Researcher: An arginine stands near the start of a helix in our target, an acylphosphatase from a Clostridiaceae bacterium, and the starting nanobody sits against it.

Target: MVRDFFIIKGYVQGVGFRYFVSYTAKLYDLTGWIKNCDDGSVQMEAQGKKDSLEEFINKIKIGNGFCEIEDIFINEIKPVKNERNFKIIY

Starting nanobody: QVQLQESGGGLVQAGGSLRLSCAASGSVKDLVVAGWYRQAPGKQRELVAHSELDGLANYADSVKGRFTISRDNAKNTVYLQMNSLKPEDTAVYYCNAGILLRGDRFGQYWGQGTQVTVSS

Computed backbone of the complex, before any changes:
Amino acid sequence: MVRDFFIIKGYVQGVGFRYFVSYTAKLYDLTGWIKNCDDGSVQMEAQGKKDSLEEFINKIKIGNGFCEIEDIFINEIKPVKNERNFKIIY
Amino acid sequence: QVQLQESGGGLVQAGGSLRLSCAASGSVKDLVVAGWYRQAPGKQRELVAHSELDGLANYADSVKGRFTISRDNAKNTVYLQMNSLKPEDTAVYYCNAGILLRGDRFGQYWGQGTQVTVSS
Repeated sequence: MVRDFFIIKGYVQGVGFRYFVSYTAKLYDLTGWIKNCDDGSVQMEAQGKKDSLEEFINKIKIGNGFCEIEDIFINEIKPVKNERNFKIIY
Repeated sequence: QVQLQESGGGLVQAGGSLRLSCAASGSVKDLVVAGWYRQAPGKQRELVAHSELDGLANYADSVKGRFTISRDNAKNTVYLQMNSLKPEDTAVYYCNAGILLRGDRFGQYWGQGTQVTVSS
């Protein structure tokens, strides 16, 4: 199990990005969370199998056709125990 | 299949108002993001506004304060209230939506366009 923390910058709020990411994470059996930040960025944590997380990252970089990603910063972090879902948080 | 049905376009005098509607029909689970683009003759299509599922919206600078996007998620419908219309708002307005289908596939869809003409 691998867990990553993401900071995503660009035209990424108000364009359905959090919902697209949430649906995609569920398709790859990832758990974690995603939120809009006050500075206009999106932050998230995603955890799952290494191969699934790599495919998820590639999908997110392509986007949903509405967002414009300028930068993605990714740092590996410690996995959590007993996380069962992917949630949009506020 | 999903279809987007636009309505509410027409001819209006400068300073007037119009309300556009865009209803999504078919195998729609969620209308995740929806909004409006417009295209005037000889110009590139440009963003007017987007609204996502929870109501968060973005606007082009040229329409801020004059146009308001809203949505009715129970009807899978997005609205554009256009106030203080100017001749430069004359364009074909296109509904554009990112839709989660039943069966959990995500797709992007375009309407056929509705003409808005603002005259003196």

Numbering runs sequentially along each chain, not by an antibody scheme. What does the site look like?

Modeller: That arginine, target R18, shares its helix with Y19, F20 and Y23. Nearby lie the target's strand residue Y11, a loop from Q13 to G16, and another carrying N64 and F66. Every structure and binding outcome here is computed, not measured.

Researcher: The first trial makes E52->Y and D54->F in CDR2. Both acids form salt bridges with target R18 and touch Y19, and E52 also hydrogen-bonds to the target backbone at V15 and G16. Is the prediction gain, loss or neutral?

Modeller: A large predicted loss, with no reliable placement of the binder. Aromatic rings cannot pair with arginine's charge as carboxylates do, which probably matters, though the replacements cannot be judged separately.

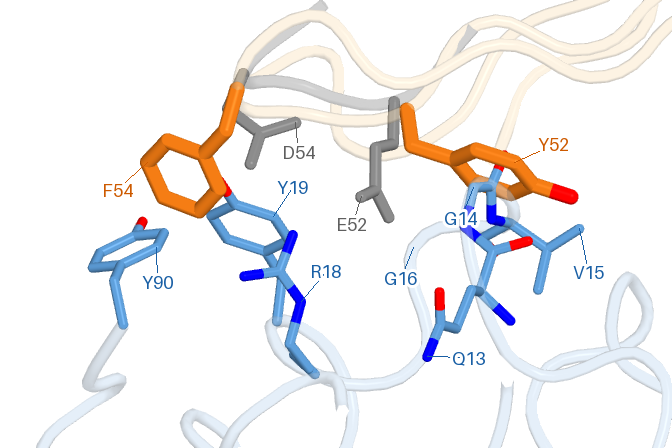
E52->Y and D54->F overlaid on the earlier pose near target G16, R18 and Y19, with old side chains gray, new ones orange and target residues blue. Throughout, dashed lines are the polar contacts of just the one model drawn; the discussion ignores those that don't recur across predictions.

Researcher: Next are E52->L and L53->D, where L53 rests against target Y19. Is modelled binding up, down or flat?

Modeller: Far down, and the pose is uncertain. Leucine cannot accept backbone hydrogen bonds, and an acid one position along apparently does not substitute for E52. The starting design remains the current lead.

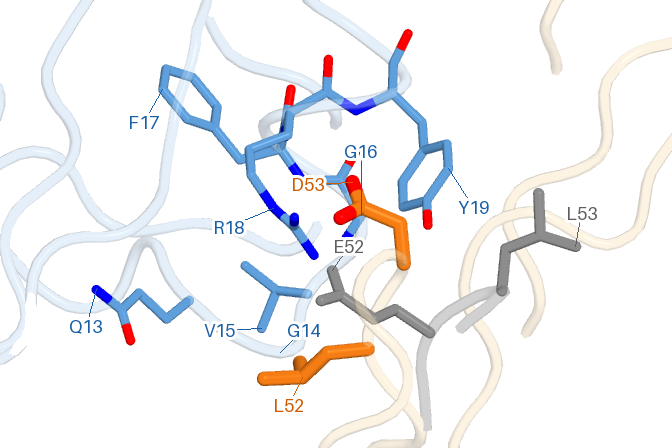
E52->L and L53->D overlaid on the earlier pose near target V15, G16, R18 and Y19.

Researcher: In CDR3, A97 grazes target F66 and Q108 lies against it. How do A97->E and Q108->V affect predicted binding strength?

Modeller: It increases, so both enter the current lead. E97 still only grazes F66, while V108 offers the ring a nonpolar surface, plausibly a better match. Binder H50 also shifts from target F66 to Y11 and V15, and binder N58 gains a hydrogen bond to Y11. Neither replacement can take sole credit.

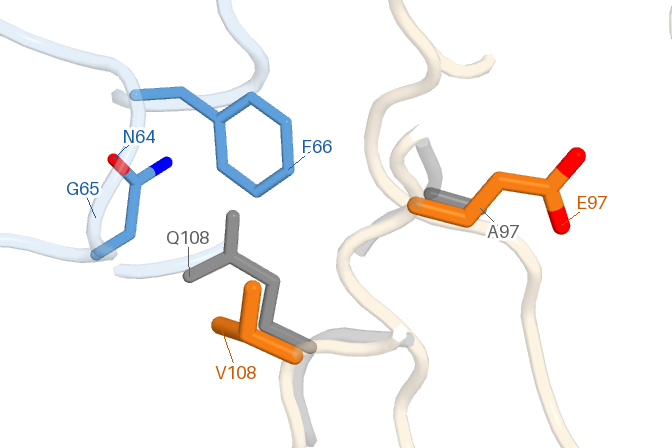
Q108->V and A97->E beside target N64, G65 and F66.

Researcher: Now L53->P and N58->S in CDR2. L53 touches target Y19, and N58 hydrogen-bonds to target Y11 and the Q13 backbone. Gain, loss or neutral?

Modeller: A large predicted loss. P53 still meets Y19, but S58 only brushes target Y11 and G14. Serine seems too short to make asparagine's hydrogen bonds, and proline may also strain the loop.

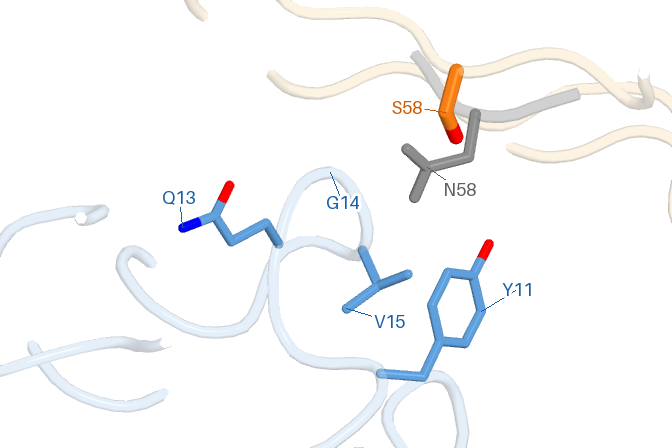
N58->S beside target Y11, Q13 and G14.

Researcher: Take V33->I in CDR1 with D104->W in CDR3. V33 contacts target V15 and F66, while D104 has no lasting partner. Up, down or flat?

Modeller: Far down in the prediction. I33 keeps both contacts and W104 reaches target Y23 and K26, but binder H50 loses its hydrogen bond and packing with target Y11, and binder V32 leaves G16. The added bulk may shift the binder, so new contacts come at the expense of existing ones.

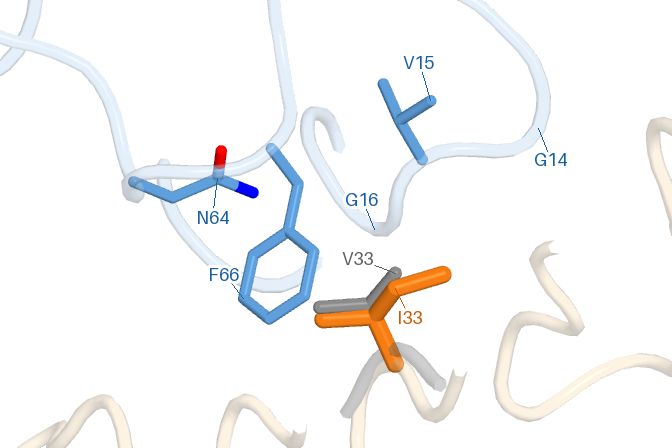
V33->I beside target V15, G16 and F66.

Researcher: What is the impact of L53->K and E97->Y? The leucine lies against target Y19, and the glutamate skims F66.

Modeller: Predicted binding strength increases, and the current lead takes both. K53 stays against Y19, and Y97 still only skims F66. Binder H50 regains F66, while E52 loses touch with Y19. Lysine's long chain can lie along a ring with its charge in water, which may help, but the contacts do not clearly explain the gain.

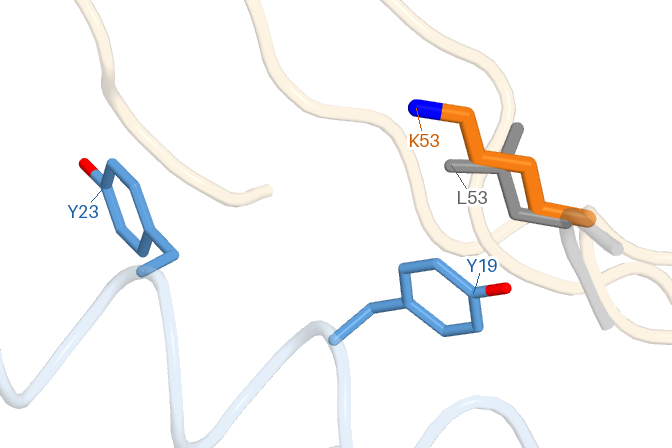
L53->K beside target Y19 and Y23.

Researcher: Then come V32->I in CDR1, and G103->D and D104->G in CDR3. V32 touches target G16 and Y19, and G103 has no regular contact. D104 now rests on target Y23 and hydrogen-bonds to it through the backbone. Gain, loss or neutral?

Modeller: A predicted loss. I32 extends to Y23 and binder D30 gains a hydrogen bond there, but neither D103 nor G104 holds the target. Losing the D104 contacts or changing the loop's shape may outweigh the additions.

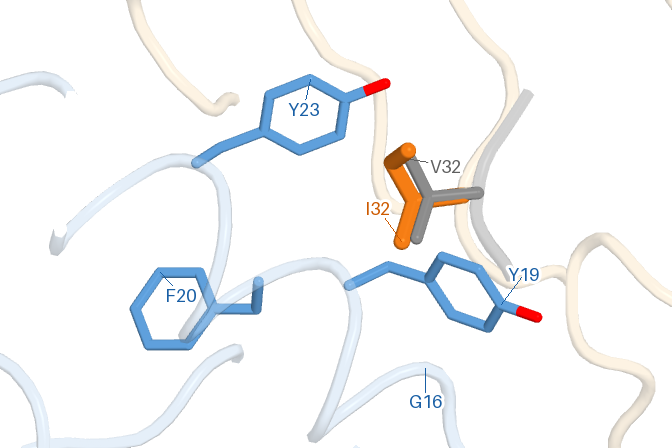
V32->I beside target G16, Y19 and Y23.

Researcher: D54 pairs with target R18 and touches Y19, and V108 sits against target F66. With D54->E and V108->Y, is binding expected to go up, down or stay flat?

Modeller: Far down, without a dependable pose. Glutamate keeps the charge but reaches farther, and tyrosine needs much more room than valine. Either could spoil the fit.

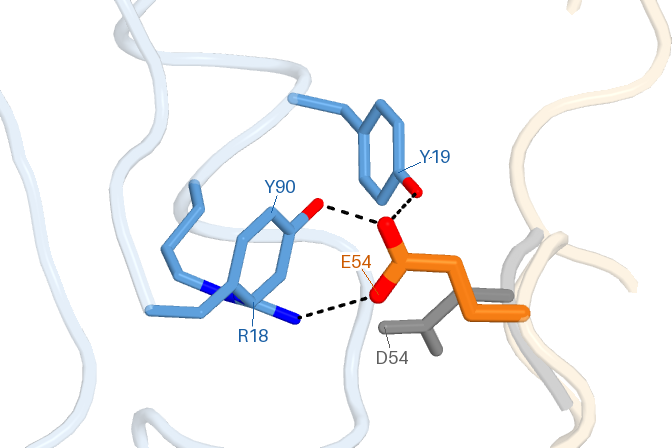
D54->E beside target R18, Y19 and Y90.

Researcher: H50 in CDR2 hydrogen-bonds to target Y11 and contacts V15 and F66, while Y97 hardly reaches F66. What do H50->G and Y97->K do?

Modeller: Predicted binding strength decreases sharply, and no convincing complex forms. Glycine removes a ring that links separate parts of the site. That is the likelier cause, though K97 may contribute.

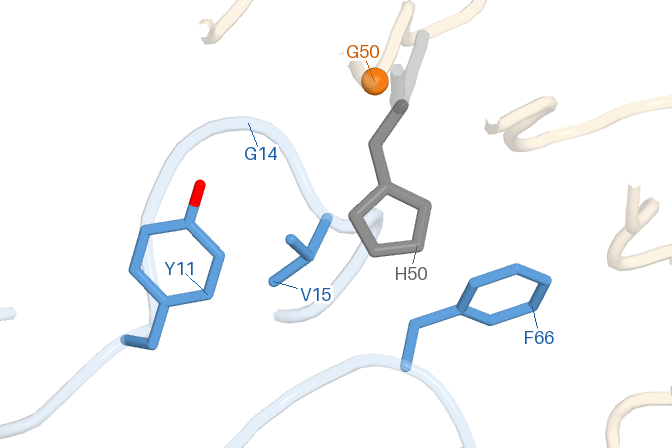
H50->G beside target Y11, V15 and F66.

Researcher: Consider N96->L, G98->I and F106->Q in CDR3. N96 lies against target F66, G98 just brushes it, and F106 contacts target F20, Y23 and N64. Gain, loss or neutral?

Modeller: A large predicted loss, with the placement unresolved. Glutamine is probably a poor substitute for a ring among aromatic neighbours, and isoleucine may not fit where glycine does.

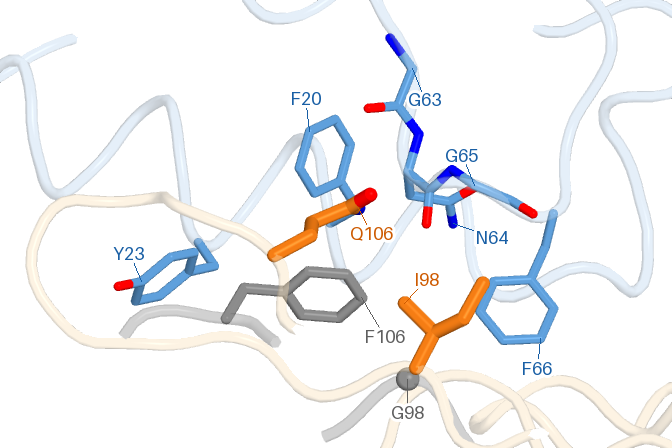
F106->Q and G98->I overlaid on the earlier pose near target F20, Y23, N64 and F66.

Researcher: Next, E52->G and Y97->H. E52 lies along target G14 and G16, bonds to the G16 backbone and pairs with R18. Y97 is at the edge of target F66. Up, down or flat?

Modeller: Far down in the model, which finds no trustworthy pose. Glycine offers neither the charge nor the side-chain hydrogen bonds. The evidence increasingly points to E52, although it never changes alone.

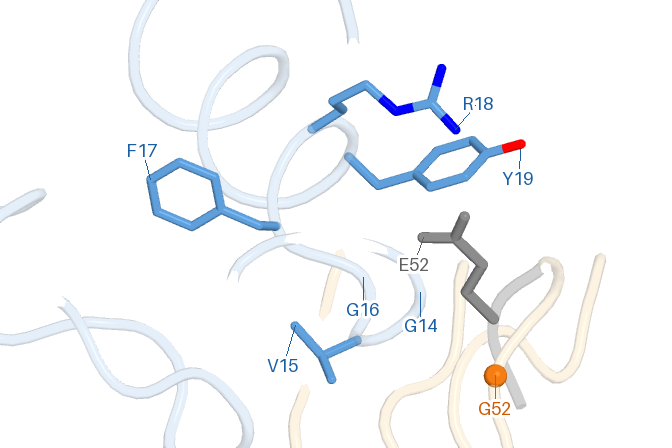
E52->G beside target G14, G16 and R18.

Researcher: In CDR1, V32 contacts target G16 and Y19, and G35 lightly touches F66. What is the impact of V32->Y and G35->D?

Modeller: Predicted binding strength decreases greatly, and the binder has no settled position. Tyrosine may be too large against the helix, and aspartate may bury an unpaired charge near F66.

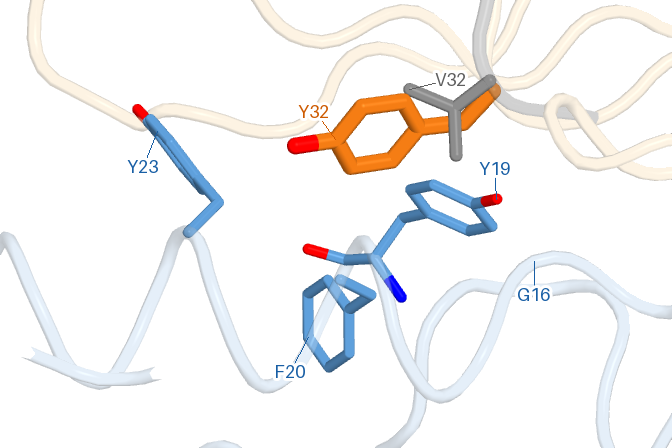
V32->Y overlaid on the earlier pose near target G16, Y19, F20 and Y23.

Researcher: Another trial combines E52->N, N96->W and F106->M. E52 holds target R18 and the G16 backbone, N96 meets F66, and F106 meets F20, Y23 and N64. Gain, loss or neutral?

Modeller: A large predicted loss, with no credible pose. Asparagine is shorter than glutamate and uncharged, tryptophan may crowd F66, and methionine lacks a flat ring. Several parts of the interface change at once, so the cause stays open.

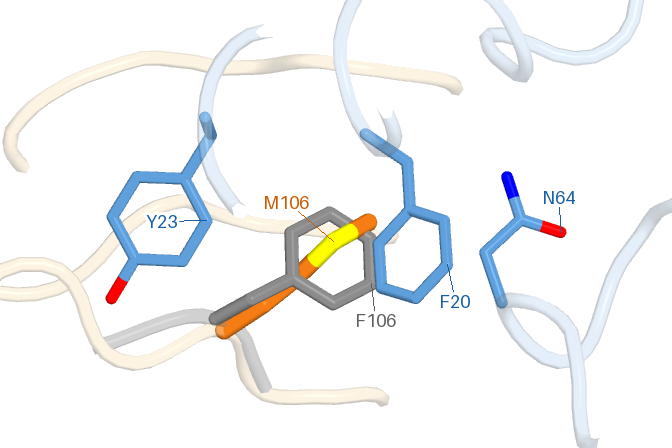
F106->M overlaid on the earlier pose near target F20, Y23 and N64.

Researcher: Y97 grazes target F66, and V108 makes fuller contact with it. After Y97->N and V108->P, is modelled binding up, down or flat?

Modeller: Far down. N97 and P108 touch F66 much as their predecessors do, so the contacts do not explain it. Proline may distort the base of CDR3, or the tyrosine may support the loop from within.

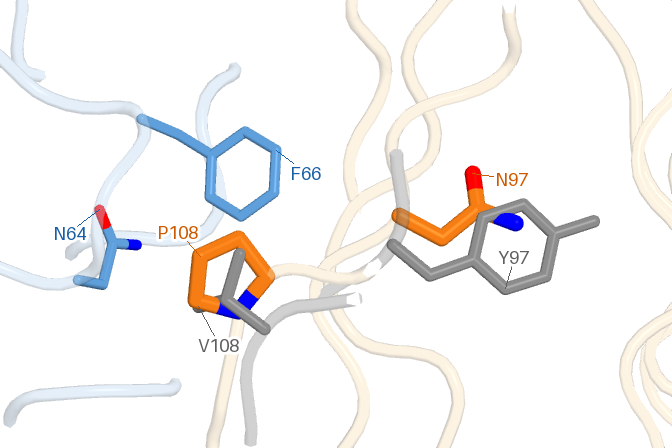
V108->P and Y97->N beside target N64 and F66.

Researcher: Now V32->I comes with L101->T and G107->A. V32 touches target G16 and Y19, and neither CDR3 residue has a stable contact. What happens to predicted binding strength?

Modeller: It increases, and all three join the current lead. I32 adds target Y23, and binder D30 hydrogen-bonds to that tyrosine as D104 lets go. T101 and A107 stay clear of the target. V32->I makes the same contacts in the earlier, losing combination, so the accompanying replacements evidently matter, perhaps through the shape of CDR3.

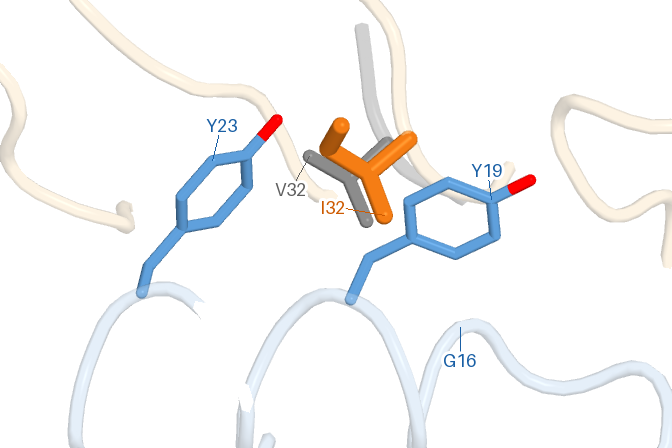
V32->I beside target G16, Y19 and Y23.

Researcher: A57 in CDR2, and D104 and R105 in CDR3, now make no consistent target contact. Are A57->T, D104->G and R105->L a gain, a loss or neutral?

Modeller: Neutral in the prediction, so the current lead stands. T57 stays away from the target, while G104 and L105 only brush its L27, probably too lightly to matter.

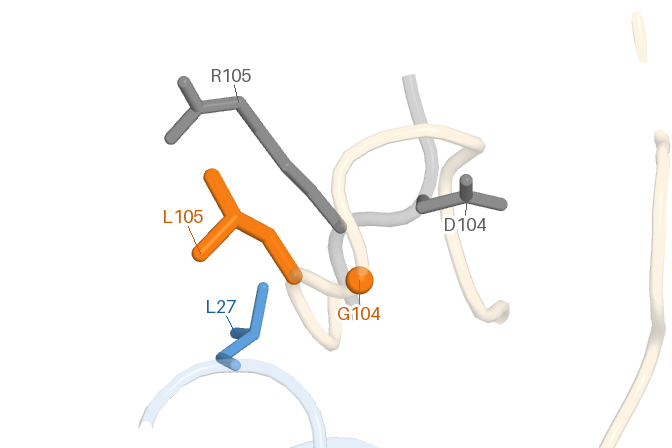
D104->G and R105->L near target L27.

Researcher: And D104->G with R105->L, at those same free positions, leaving A57 alone? Up, down or flat?

Modeller: Predicted binding is about flat. G104 skims target Y23, and L105 finds no regular partner. Comparison with the previous trial suggests that A57->T makes little difference.

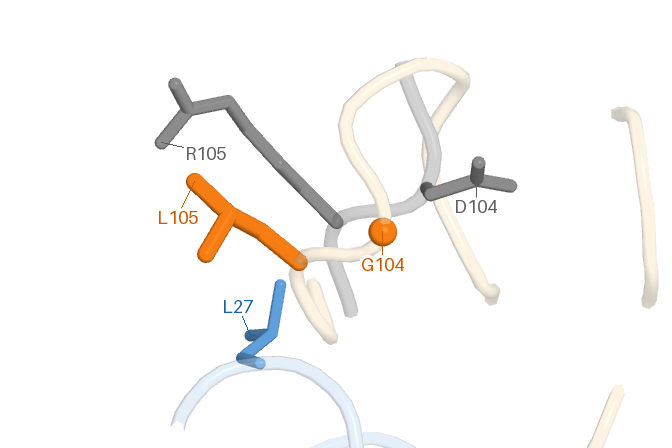
D104->G and R105->L shown with target L27.

Researcher: What is the impact of K53->L with D104->G? K53 lies along target Y19, and D104 is free.

Modeller: Predicted binding strength decreases. L53 still touches Y19, and G104 gains a backbone hydrogen bond to target Y23. However, binder D30 loses its bond to Y23, and I32 loses G16 and Y23. Since D104->G is tolerated in the two preceding trials, losing the lysine is the likelier cause.

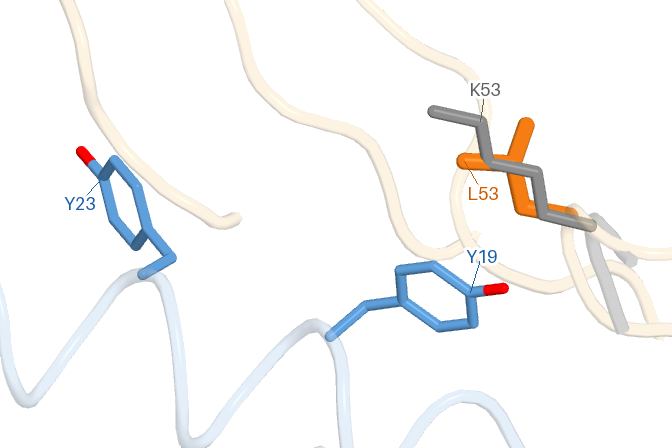
K53->L beside target Y19 and Y23.

Researcher: D30 in CDR1 hydrogen-bonds to target Y23, while D104 has no fixed partner. Are D30->E and D104->G a gain, a loss or neutral?

Modeller: Neutral as modelled, and neither is kept. E30 preserves the hydrogen bond, G104 grazes target L27, and binder I32 slips off G16. This spot seems to accommodate either length of acid.

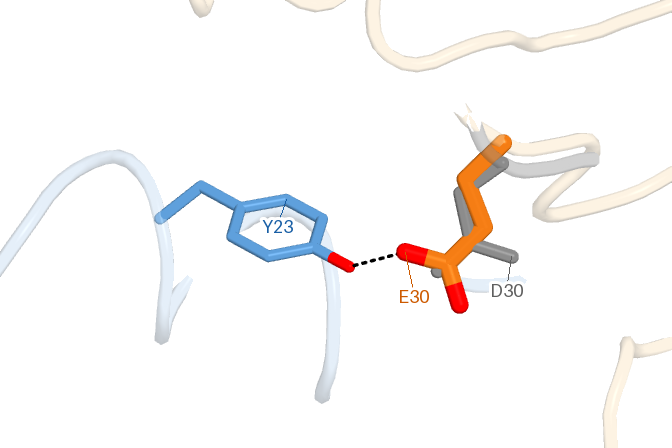
D30->E beside target Y23.

Researcher: Which design comes out best overall?

Modeller: The current lead, carrying V32->I, L53->K, A97->Y, L101->T, G107->A and Q108->V. It is predicted to bind far better than the start, and its interface is modelled with confidence.

Final nanobody: QVQLQESGGGLVQAGGSLRLSCAASGSVKDLIVAGWYRQAPGKQRELVAHSEKDGLANYADSVKGRFTISRDNAKNTVYLQMNSLKPEDTAVYYCNYGILTRGDRFAVYWGQGTQVTVSS

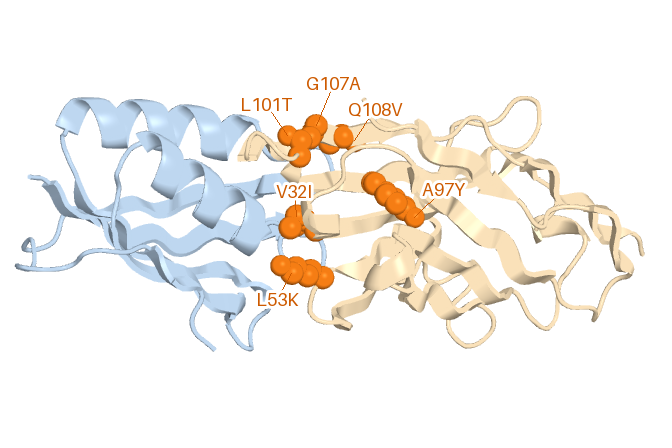
The final complex, with the target pale blue, the binder pale orange and side chains that differ from the start as orange spheres.

Researcher: So what does this target want from a binder?

Modeller: The predictions favor acids facing target R18. Binder E52 and D54 both pair with it, and E52 also accepts hydrogen bonds from the target's V15 and G16 backbone. Target Y11 suits polar partners with enough reach: binder H50, which also spans V15 and F66, and N58, which also bonds to the Q13 backbone.

The target's aromatic residues appear to want closely fitted surfaces. Its F66 is bordered by compact binder side chains, V33, N96 and V108. Along the target helix, binder I32 and K53 meet Y19, F106 meets F20, and L100 and an acid at position 30 meet Y23. Binder positions 57, 104 and 105 look tolerant of the modest changes tried on the final design.

Most replacements come in groups, so the cautions are inferences. The predictions argue against removing or resizing the acids at binder 52 and 54, shortening H50 or N58, giving up the F106 ring, putting large aromatics at 32, 96 or 108, and introducing proline at 53 or 108.